# Reading the interface of a minibinder against a PKD/Chitinase domain-containing protein

The target, a PKD/Chitinase domain-containing protein from Oxalobacteraceae: MRKTSILILFLLSACGGGNYEPQANRAPVANAGPAQTVAAGTSIKLAGSGTDADQDIVLYSWTLTKPTGSSATLLNYHVATPTFFADLPGTYVATLVVNDGKLDSAPSSVTITAN

The starting binder, a 79-residue miniprotein: MSKEEAKKKVKEFLKKNPGNLKEAKKEARKDRMATFEVDGLKVVMQLLKEPKKGEPSFDVYVWTNPNDNNYDDAEEFFV

Predicted structure:
């Protein structure tokens, strides 16, 4: 089913050509994903995404604010779905900026609460 | 800090934080590498061979400059 739908869309490509106008590249939109509540001492996978009307997303950049004394650090902080180990209870805030090759998004933040 | 001090700091971090070590190993097995920071030091862990109990199977690189991507400038150890 999906393969057939893809082929149909490709054959319809002629319908889309003629309604273009030059525009400045628009900044992409980051989404840091849903908030999560977890037990302390567990691994967390973030579910980031980016959307751009003009281009595909080429770079993800994450930062992490952690509770005092936490040794948490993001693993592979340049992908859409990095992980970290929430070693202490408290509030972690993950912030995502995405880039489409030209412009950075506004930052998007998500709270992970570890109990 | 010196490269030797950076290597020692990252070794001690992983020893003191077994949850971080386990997660980094898990990520390196899934995606071939795990990149993270320890006190501003860039760390890359890579899978060398299929893990066996009692054998080091991961390569760890440490840079004192997080913007440096040259592996010849990194300190190396195994876990």
């Amino acid at each position: 089913m999906r393969k057939t739908s893809i082929l149909i869309l490709f054959l319809l490509s002629a319908c889309g050509g003629g309604n273009y106008e030059p525009q400045a590249n628009r900044a992409p939109v980051a989404n840091a994903g849903p908030a999560q509540t977890v037990a302390a001492g567990t691994s967390i996978k973030l579910a980031g995404s980016g959307t751009d009307a003009d281009q595909d997303i080429v770079l993800y950049s994450w930062t992490l604010t952690k509770p005092t004394g936490s040794s948490a650090t993001l693993l592979n902080y340049h992908v859409a779905t990095p992980t970290f180990f929430a070693d202490l209870p408290g509030t972690y805030v993950a912030t995502l900026v995405v880039n489409d090759g030209k412009l950075d998004s506004a930052p998007s933040s998500v709270t992970i609460t570890a109990n | 800090m010196s490269k030797e001090e950076a290597k020692k700091k990252v070794k001690e971090f992983l020893k003191k934080n077994p949850g971080n070590l386990k997660e980094a190993k898990k990520e390196a097995r899934k995606d071939r590498m795990a990149t993270f920071e320890v006190d501003g030091l860039k760390v890359v862990m890579q899978l060398l061979k299929e893990p066996k109990k009692g054998e080091p199977s991961f390569d760890v690189y440490v840079w004192t400059n997080p913007n440096d991507n040259n592996y010849d400038d990194a300190e190396e150890f195994f876990v």

The site centers on a target loop running from S71 to Y77, beside strands that carry S43, K45, T83, F84 and F85. Every structure here, and everything we call an effect on binding, is predicted by computation rather than measured.

At one end of the loop, binder F13 rests against target S71, while binder N17 and N20 hydrogen-bond to that serine. From the binder's second helix, E23 and E27 lie against target L75, and E23 also hydrogen-bonds to target S43 and T83. Binder M33 and the first-strand residues T35, F36 and E37 follow the target loop from T73 to Y77.

Each round mutates the best design so far, which we call the reference.

## Round 1: E23I and A24L

What do E23I and A24L do to affinity? Predicted affinity decreases.

Binder E23 hydrogen-bonds to target S43 and T83, and A24 just grazes target L75. Isoleucine cannot make those side-chain bonds, and leucine needs more room than alanine. The variant has no dependable bound structure, however, so we cannot tell which change matters. We keep the starting design.

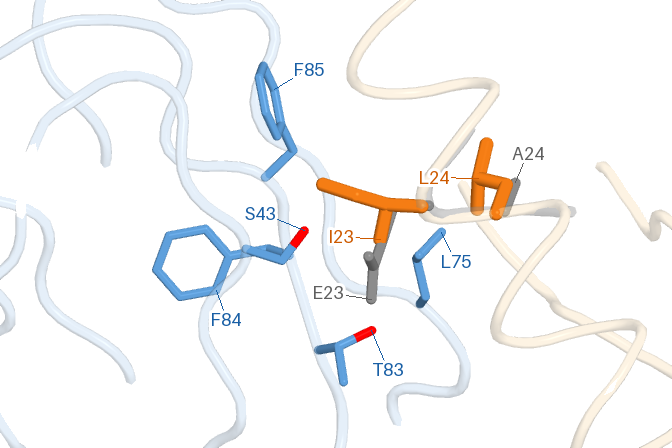
E23I and A24L overlaid on the earlier pose, with old side chains in gray, new ones in orange, and target S43, L75, T83, F84 and F85 in blue. Only one of the repeated predictions is pictured each time, with dashes for its possible hydrogen bonds; the description keeps to bonds found in a majority of the models.

## Round 2: F13W and F36W

Do F13W and F36W make a better or a worse binder? A worse one, by prediction.

Binder F13 lies against target S71, and F36 against target T73 and L75. Tryptophan keeps both positions aromatic, but its double ring may be too bulky for one or both. That remains an inference, since the variant cannot be placed reliably.

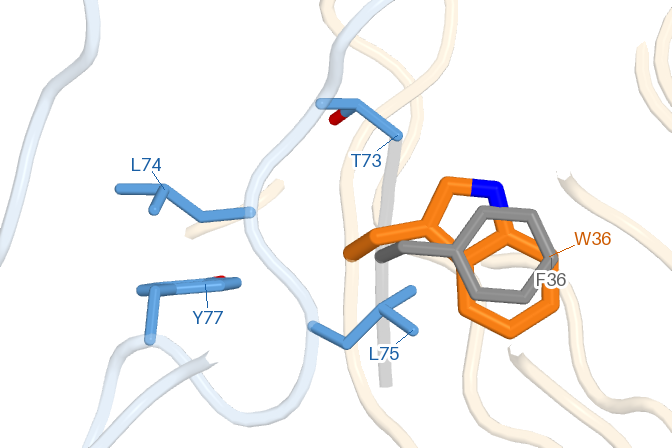
F36W with target T73, L74, L75 and Y77.

## Round 3: N20E and D31N

Is binding stronger or weaker with N20E and D31N? It is computed to be weaker.

Binder N20 hydrogen-bonds to the backbone of target S71, whereas D31 hardly reaches target N76. Glutamate is longer than asparagine and lacks its hydrogen-bond donor, so it may lose that link. The new contacts are too uncertain to check.

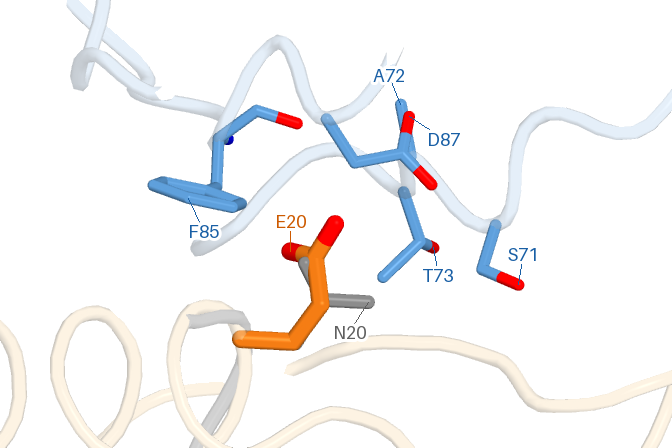
N20E laid onto the earlier pose, near target S71, A72, T73, F85 and D87.

## Round 4: N20D and E37G

How does affinity respond to N20D and E37G? It is predicted to fall.

Aspartate keeps the size of binder N20 but puts a negative charge beside the backbone of target S71. Glycine removes the E37 side chain that rests on target Y77, and may loosen the binder's strand. Either could contribute, and no trustworthy pose helps us choose.

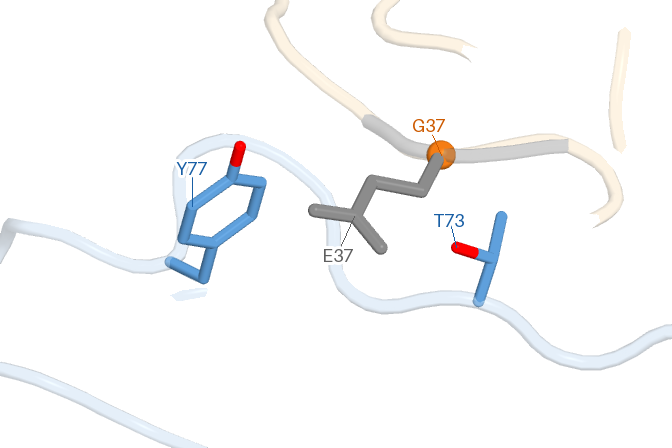
E37G superimposed on the earlier pose, with target T73 and Y77.

## Round 5: F13T and E37L

Would you expect a better or a worse binder from F13T and E37L? The prediction is a worse one.

Threonine offers target S71 much less surface than binder F13 does. Leucine could in principle keep both the backbone bond from binder position 37 to target T73 and the contact with Y77. With the binding geometry unresolved, we can only charge the loss to the pair.

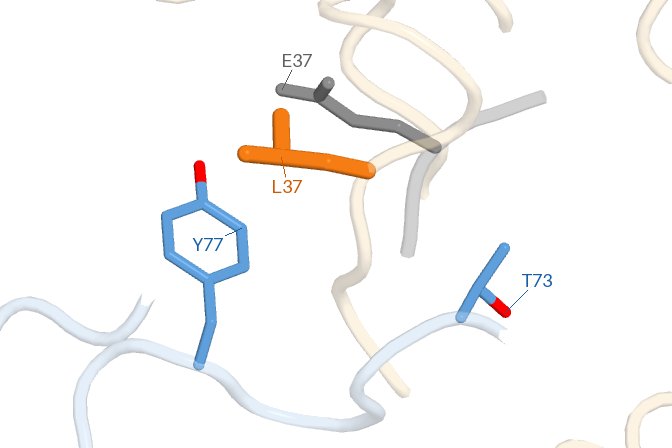
E37L beside target T73 and Y77.

## Round 6: N17T and T35H

Which word fits binding after N17T and T35H, stronger or weaker? Weaker, as modelled.

Binder N17 hydrogen-bonds to target S71, while T35 pairs its backbone with target N76 and leans on Y77. Threonine may fall short of the serine, or histidine may crowd the backbone pairing, though the variant yields no clear arrangement to inspect.

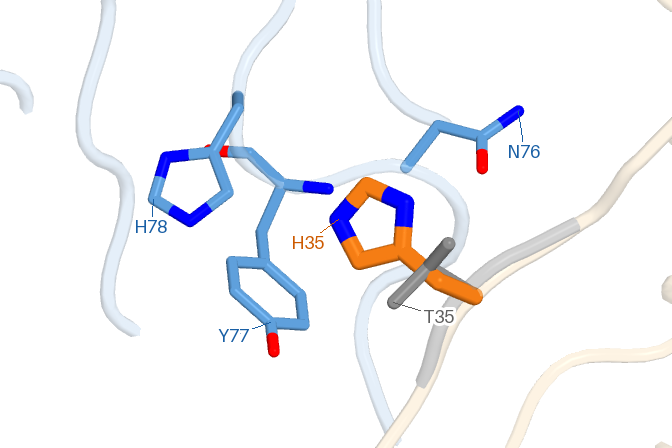
T35H on the earlier pose, with target N76, Y77 and H78.

## Round 7: A24S and F36D

What happens to affinity with A24S and F36D? Computed affinity drops.

Both binder positions face the hydrophobic target L75, with A24 brushing it and F36 covering it along with T73. The variant's placement is uncertain, but trading a ring for a charge would plausibly be costly here, since a leucine cannot replace the water that aspartate sheds on burial.

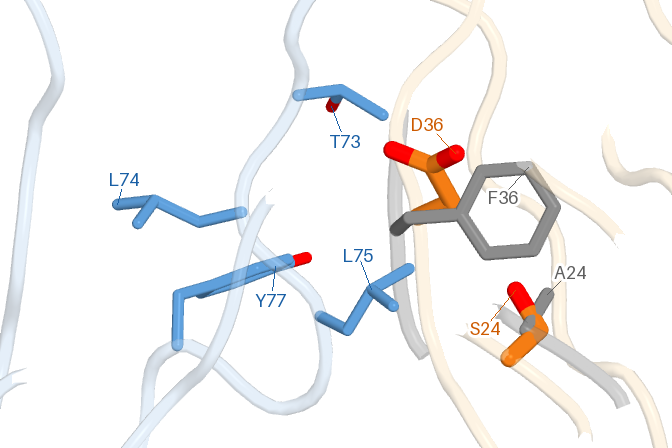
F36D and A24S overlaid on the earlier pose, with target T73, L74, L75 and Y77.

## Round 8: E27D and T35V

Is the binder better or worse for E27D and T35V? It is predicted to be worse.

Aspartate shortens the side chain that binder E27 lays against target L75. Valine keeps the branched shape of binder T35, next to target N76 and Y77, but lacks its hydroxyl. Conservative as both look, they leave no reliable pose, and the cause stays open.

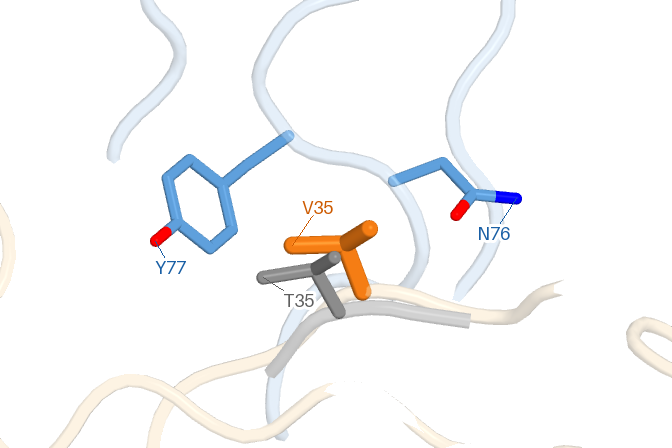
T35V with target N76 and Y77.

## Round 9: F13Y and A24L

Do F13Y and A24L strengthen or weaken binding? They weaken it in the prediction.

Tyrosine adds a hydroxyl to the binder ring touching target S71, and leucine adds bulk where A24 skims target L75. Crowding is possible, although we have no firm structure to show it. A24L also appears in round 1, but there too it has a partner.

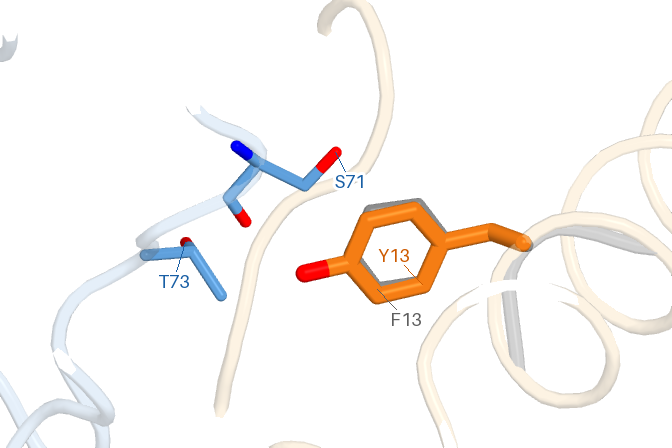
F13Y laid onto the earlier pose, beside target S71 and T73.

## Round 10: E27P and E37T

Which way does affinity move with E27P and E37T? Down, according to the computation.

Binder E27 meets target L75 from within a helix, which proline tends to disrupt because it has no backbone NH. Threonine suits a strand, but may cover target Y77 less well than E37 does. Both explanations rest on general chemistry, as the variant has no settled position.

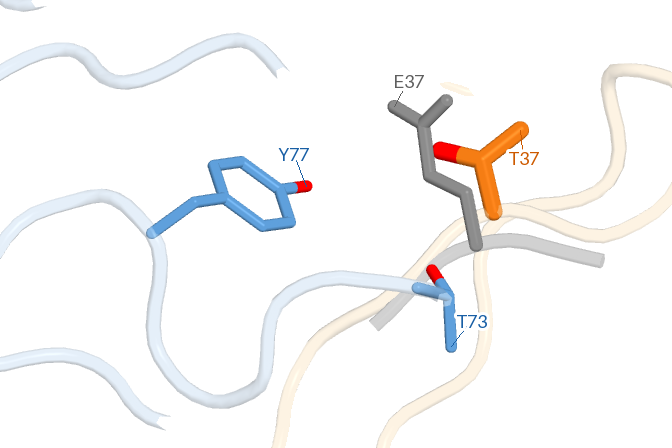
E37T on the earlier pose, with target T73 and Y77.

## Round 11: D31L and F36A

Should D31L and F36A give a better or a worse binder? The modelled binder is worse.

Binder D31 scarcely meets target N76, whereas F36 sits against target T73 and L75. Shrinking that ring to a methyl group probably leaves a gap, though the new contacts cannot be assigned. The starting design is still our reference.

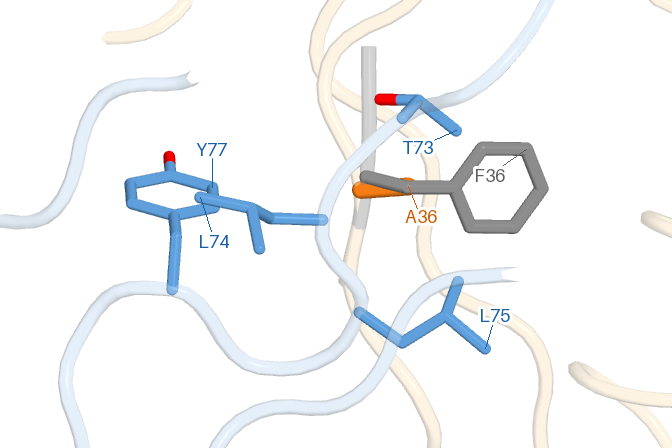
F36A with target T73, L74, L75 and Y77.

## Round 12: E23L and D31Y

Is binding stronger or weaker with E23L and D31Y? It is predicted to be far stronger, and both mutations enter the reference.

Binder L23 gives up glutamate's hydrogen bonds to target S43 and T83. It nestles against those residues instead, keeps L75, and reaches F84 and F85. Binder E27 also gains contact with target T83, while Y31 only grazes target K45 and N76.

The contacts suggest that covering this largely hydrophobic patch is worth more than the lost bonds, although the two mutations are not separated. Hydrophobicity alone is no guarantee: isoleucine loses in round 1, perhaps through its different branching or its partner A24L.

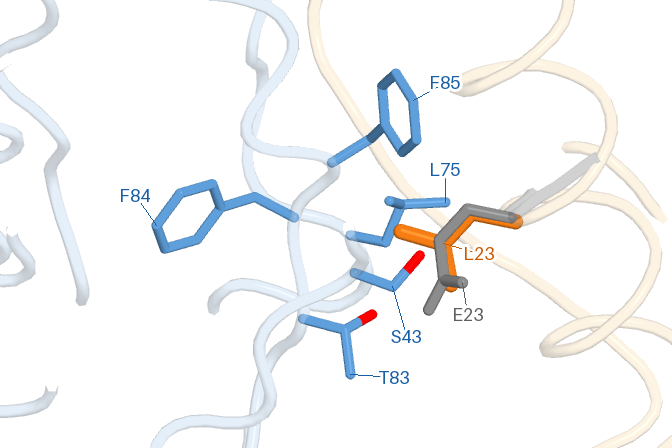
E23L among target S43, L75, T83, F84 and F85.

## Round 13: N17Q and E37N

What is the effect of N17Q and E37N on affinity? Predicted affinity falls sharply.

Binder N17 hydrogen-bonds to target S71. The longer Q17 touches target S71, F85 and D87 but loses that bond. Binder N37 keeps the contacts E37 has with target T73 and Y77, and F13 gains contact with T73. The lost bond is thus the visible suspect, though E37N may share the cost. Touching more of the target need not help.

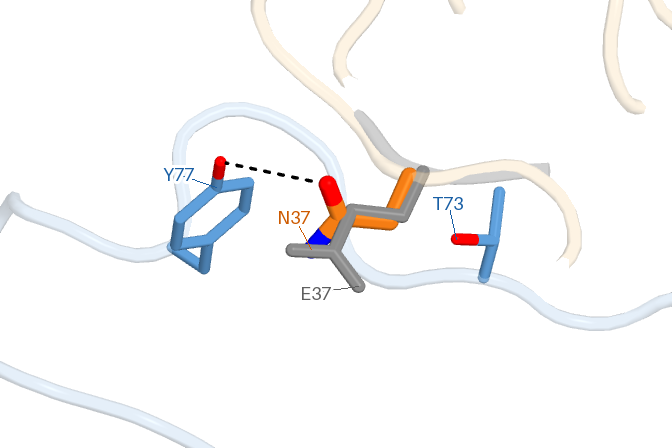
E37N beside target T73 and Y77.

## Round 14: L23E and T35V

Do L23E and T35V leave a better or a worse binder? A much worse one, as computed.

Binder E23 recovers its hydrogen bonds to target S43 and T83, and E27 gains one to T83, but position 23 no longer reaches target F84 and F85. Binder V35 keeps threonine's contacts. Since Y31 is still present, this supports a major role for L23, with T35V as a possible contributor to the loss.

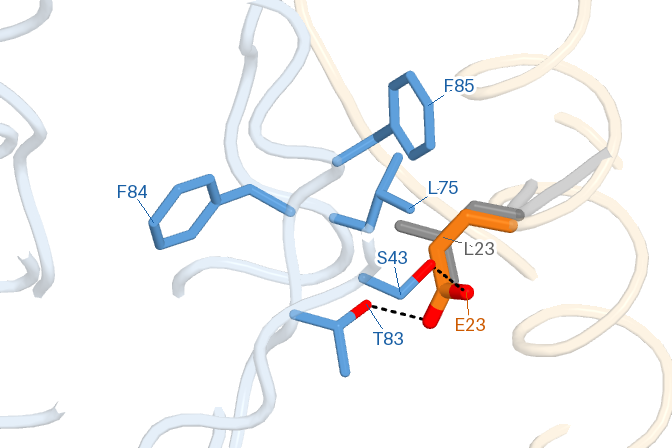
L23E with target S43, L75, T83, F84 and F85.

## Round 15: G19N and T35V

Would you call binding stronger or weaker after G19N and T35V? The prediction says weaker.

Binder N19 rests on target F85, which glycine hardly reaches, and V35 again preserves the contacts with target N76 and Y77. The contacts do not explain this loss. Every variant carrying T35V has fared worse, but none carries it alone.

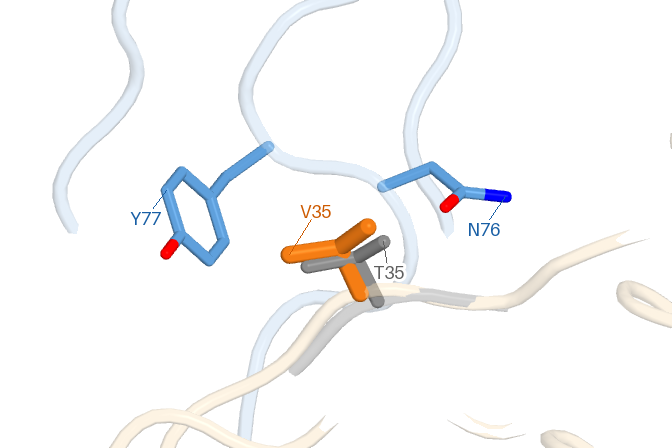
T35V next to target N76 and Y77.

## Round 16: L23K and E27A

How do L23K and E27A affect affinity? Modelled affinity decreases greatly.

Lysine brings a charge to where binder L23 covers target L75, F84 and F85, and alanine trims the E27 side chain that lies on target L75 and T83. No credible pose remains. Taken with round 14, this suggests the patch disfavors a charge of either sign.

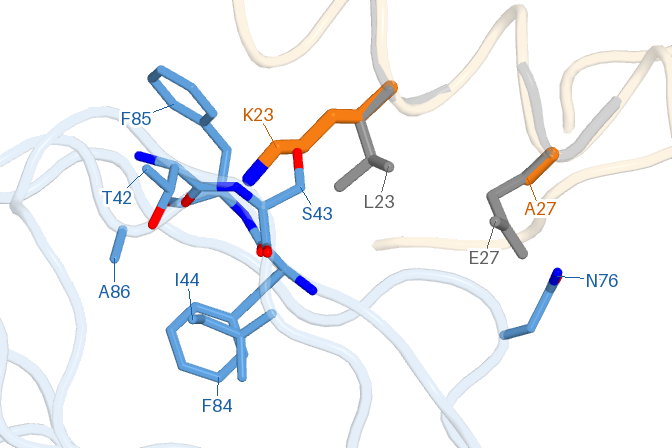
L23K and E27A overlaid on the earlier pose, with target residues including S43, N76, F84 and F85.

## Round 17: M33N and E37L

Is a binder with M33N and E37L better or worse? It is predicted to be better, and we carry both forward.

In the reference, binder M33 now only brushes target N76, and N33 restores the backbone hydrogen bond seen at the start. Binder L37 loses the hydrogen bond that E37 makes to target Y77 in the reference, but still lies against the ring and keeps its backbone bond to target T73.

The restored bond could explain the gain, as could a nonpolar neighbor for the tyrosine. E37L also appears in round 5, so suspicion there shifts toward F13T, though the backgrounds differ.

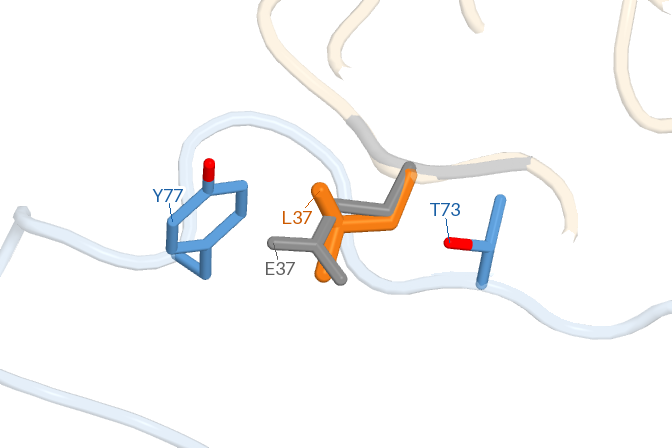
E37L with target T73 and Y77.

## Round 18: N17L and K42F

Does binding come out stronger or weaker with N17L and K42F? Far weaker, by computation.

Leucine's side chain cannot replace the hydrogen bond from binder N17 to target S71. Phenylalanine replaces binder K42, a second-strand residue at the fringe of target Y77. The variant cannot be positioned with confidence, but like rounds 6 and 13, it fits a preference for asparagine at 17.

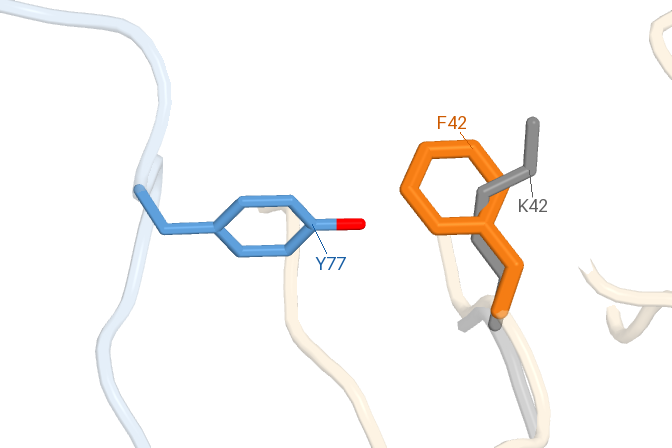
K42F superimposed on the earlier pose, near target Y77.

## Round 19: Q46K and L47P

What becomes of affinity with Q46K and L47P? Predicted affinity increases, and this variant becomes the reference.

Both positions belong to the binder's second strand, and neither makes lasting contact with the target before or after. Elsewhere, binder A24 now settles against target L75. A small adjustment of the fold might be responsible, but direct contacts at the mutated positions offer no explanation.

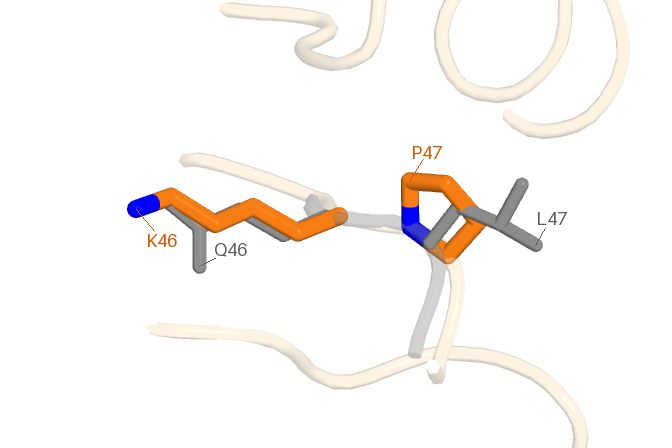
Q46K and L47P, with no target residue close enough to be drawn.

## The design with E23L, D31Y, M33N, E37L, Q46K and L47P

The best design of the series: MSKEEAKKKVKEFLKKNPGNLKLAKKEARKYRNATFLVDGLKVVMKPLKEPKKGEPSFDVYVWTNPNDNNYDDAEEFFV

It combines the mutations of rounds 12, 17 and 19. Its interface is modelled with confidence, and it is predicted to bind far better than the starting design.

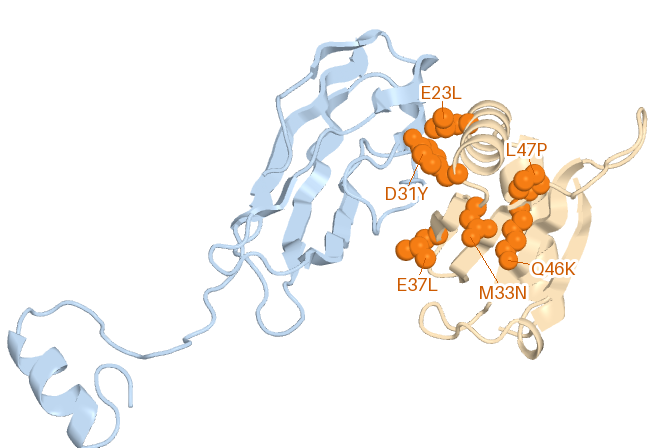
The whole final complex, with the target in pale blue, the binder in pale orange and the side chains that differ from the start as orange spheres.

## What does this target want from a binder?

The predictions favor leucine at binder position 23, covering target S43, L75, T83, F84 and F85, with A24 and E27 alongside on L75. Around target S71, they favor the ring of binder F13 and the short, neutral amides of N17 and N20. Along the rest of the loop, they favor backbone hydrogen bonds from binder N33 and T35 to target N76 and from L37 to target T73. Binder F36 supplies a ring over target T73 and L75, while T35 and L37 lie against Y77.

They disfavor variants that put a charge at binder position 23, replace N17, N20 or T35, alter the rings at 13 and 36, or put a shorter side chain or proline at 27. Binder K30 ends up near the like-charged target K45, a possible repulsion that no round tests. Because all the mutations come in pairs, each preference is an inference, but together they point to a binder that covers the hydrophobic patch with a well-fitting nonpolar side chain while keeping its hydrogen bonds to target S71, T73 and N76.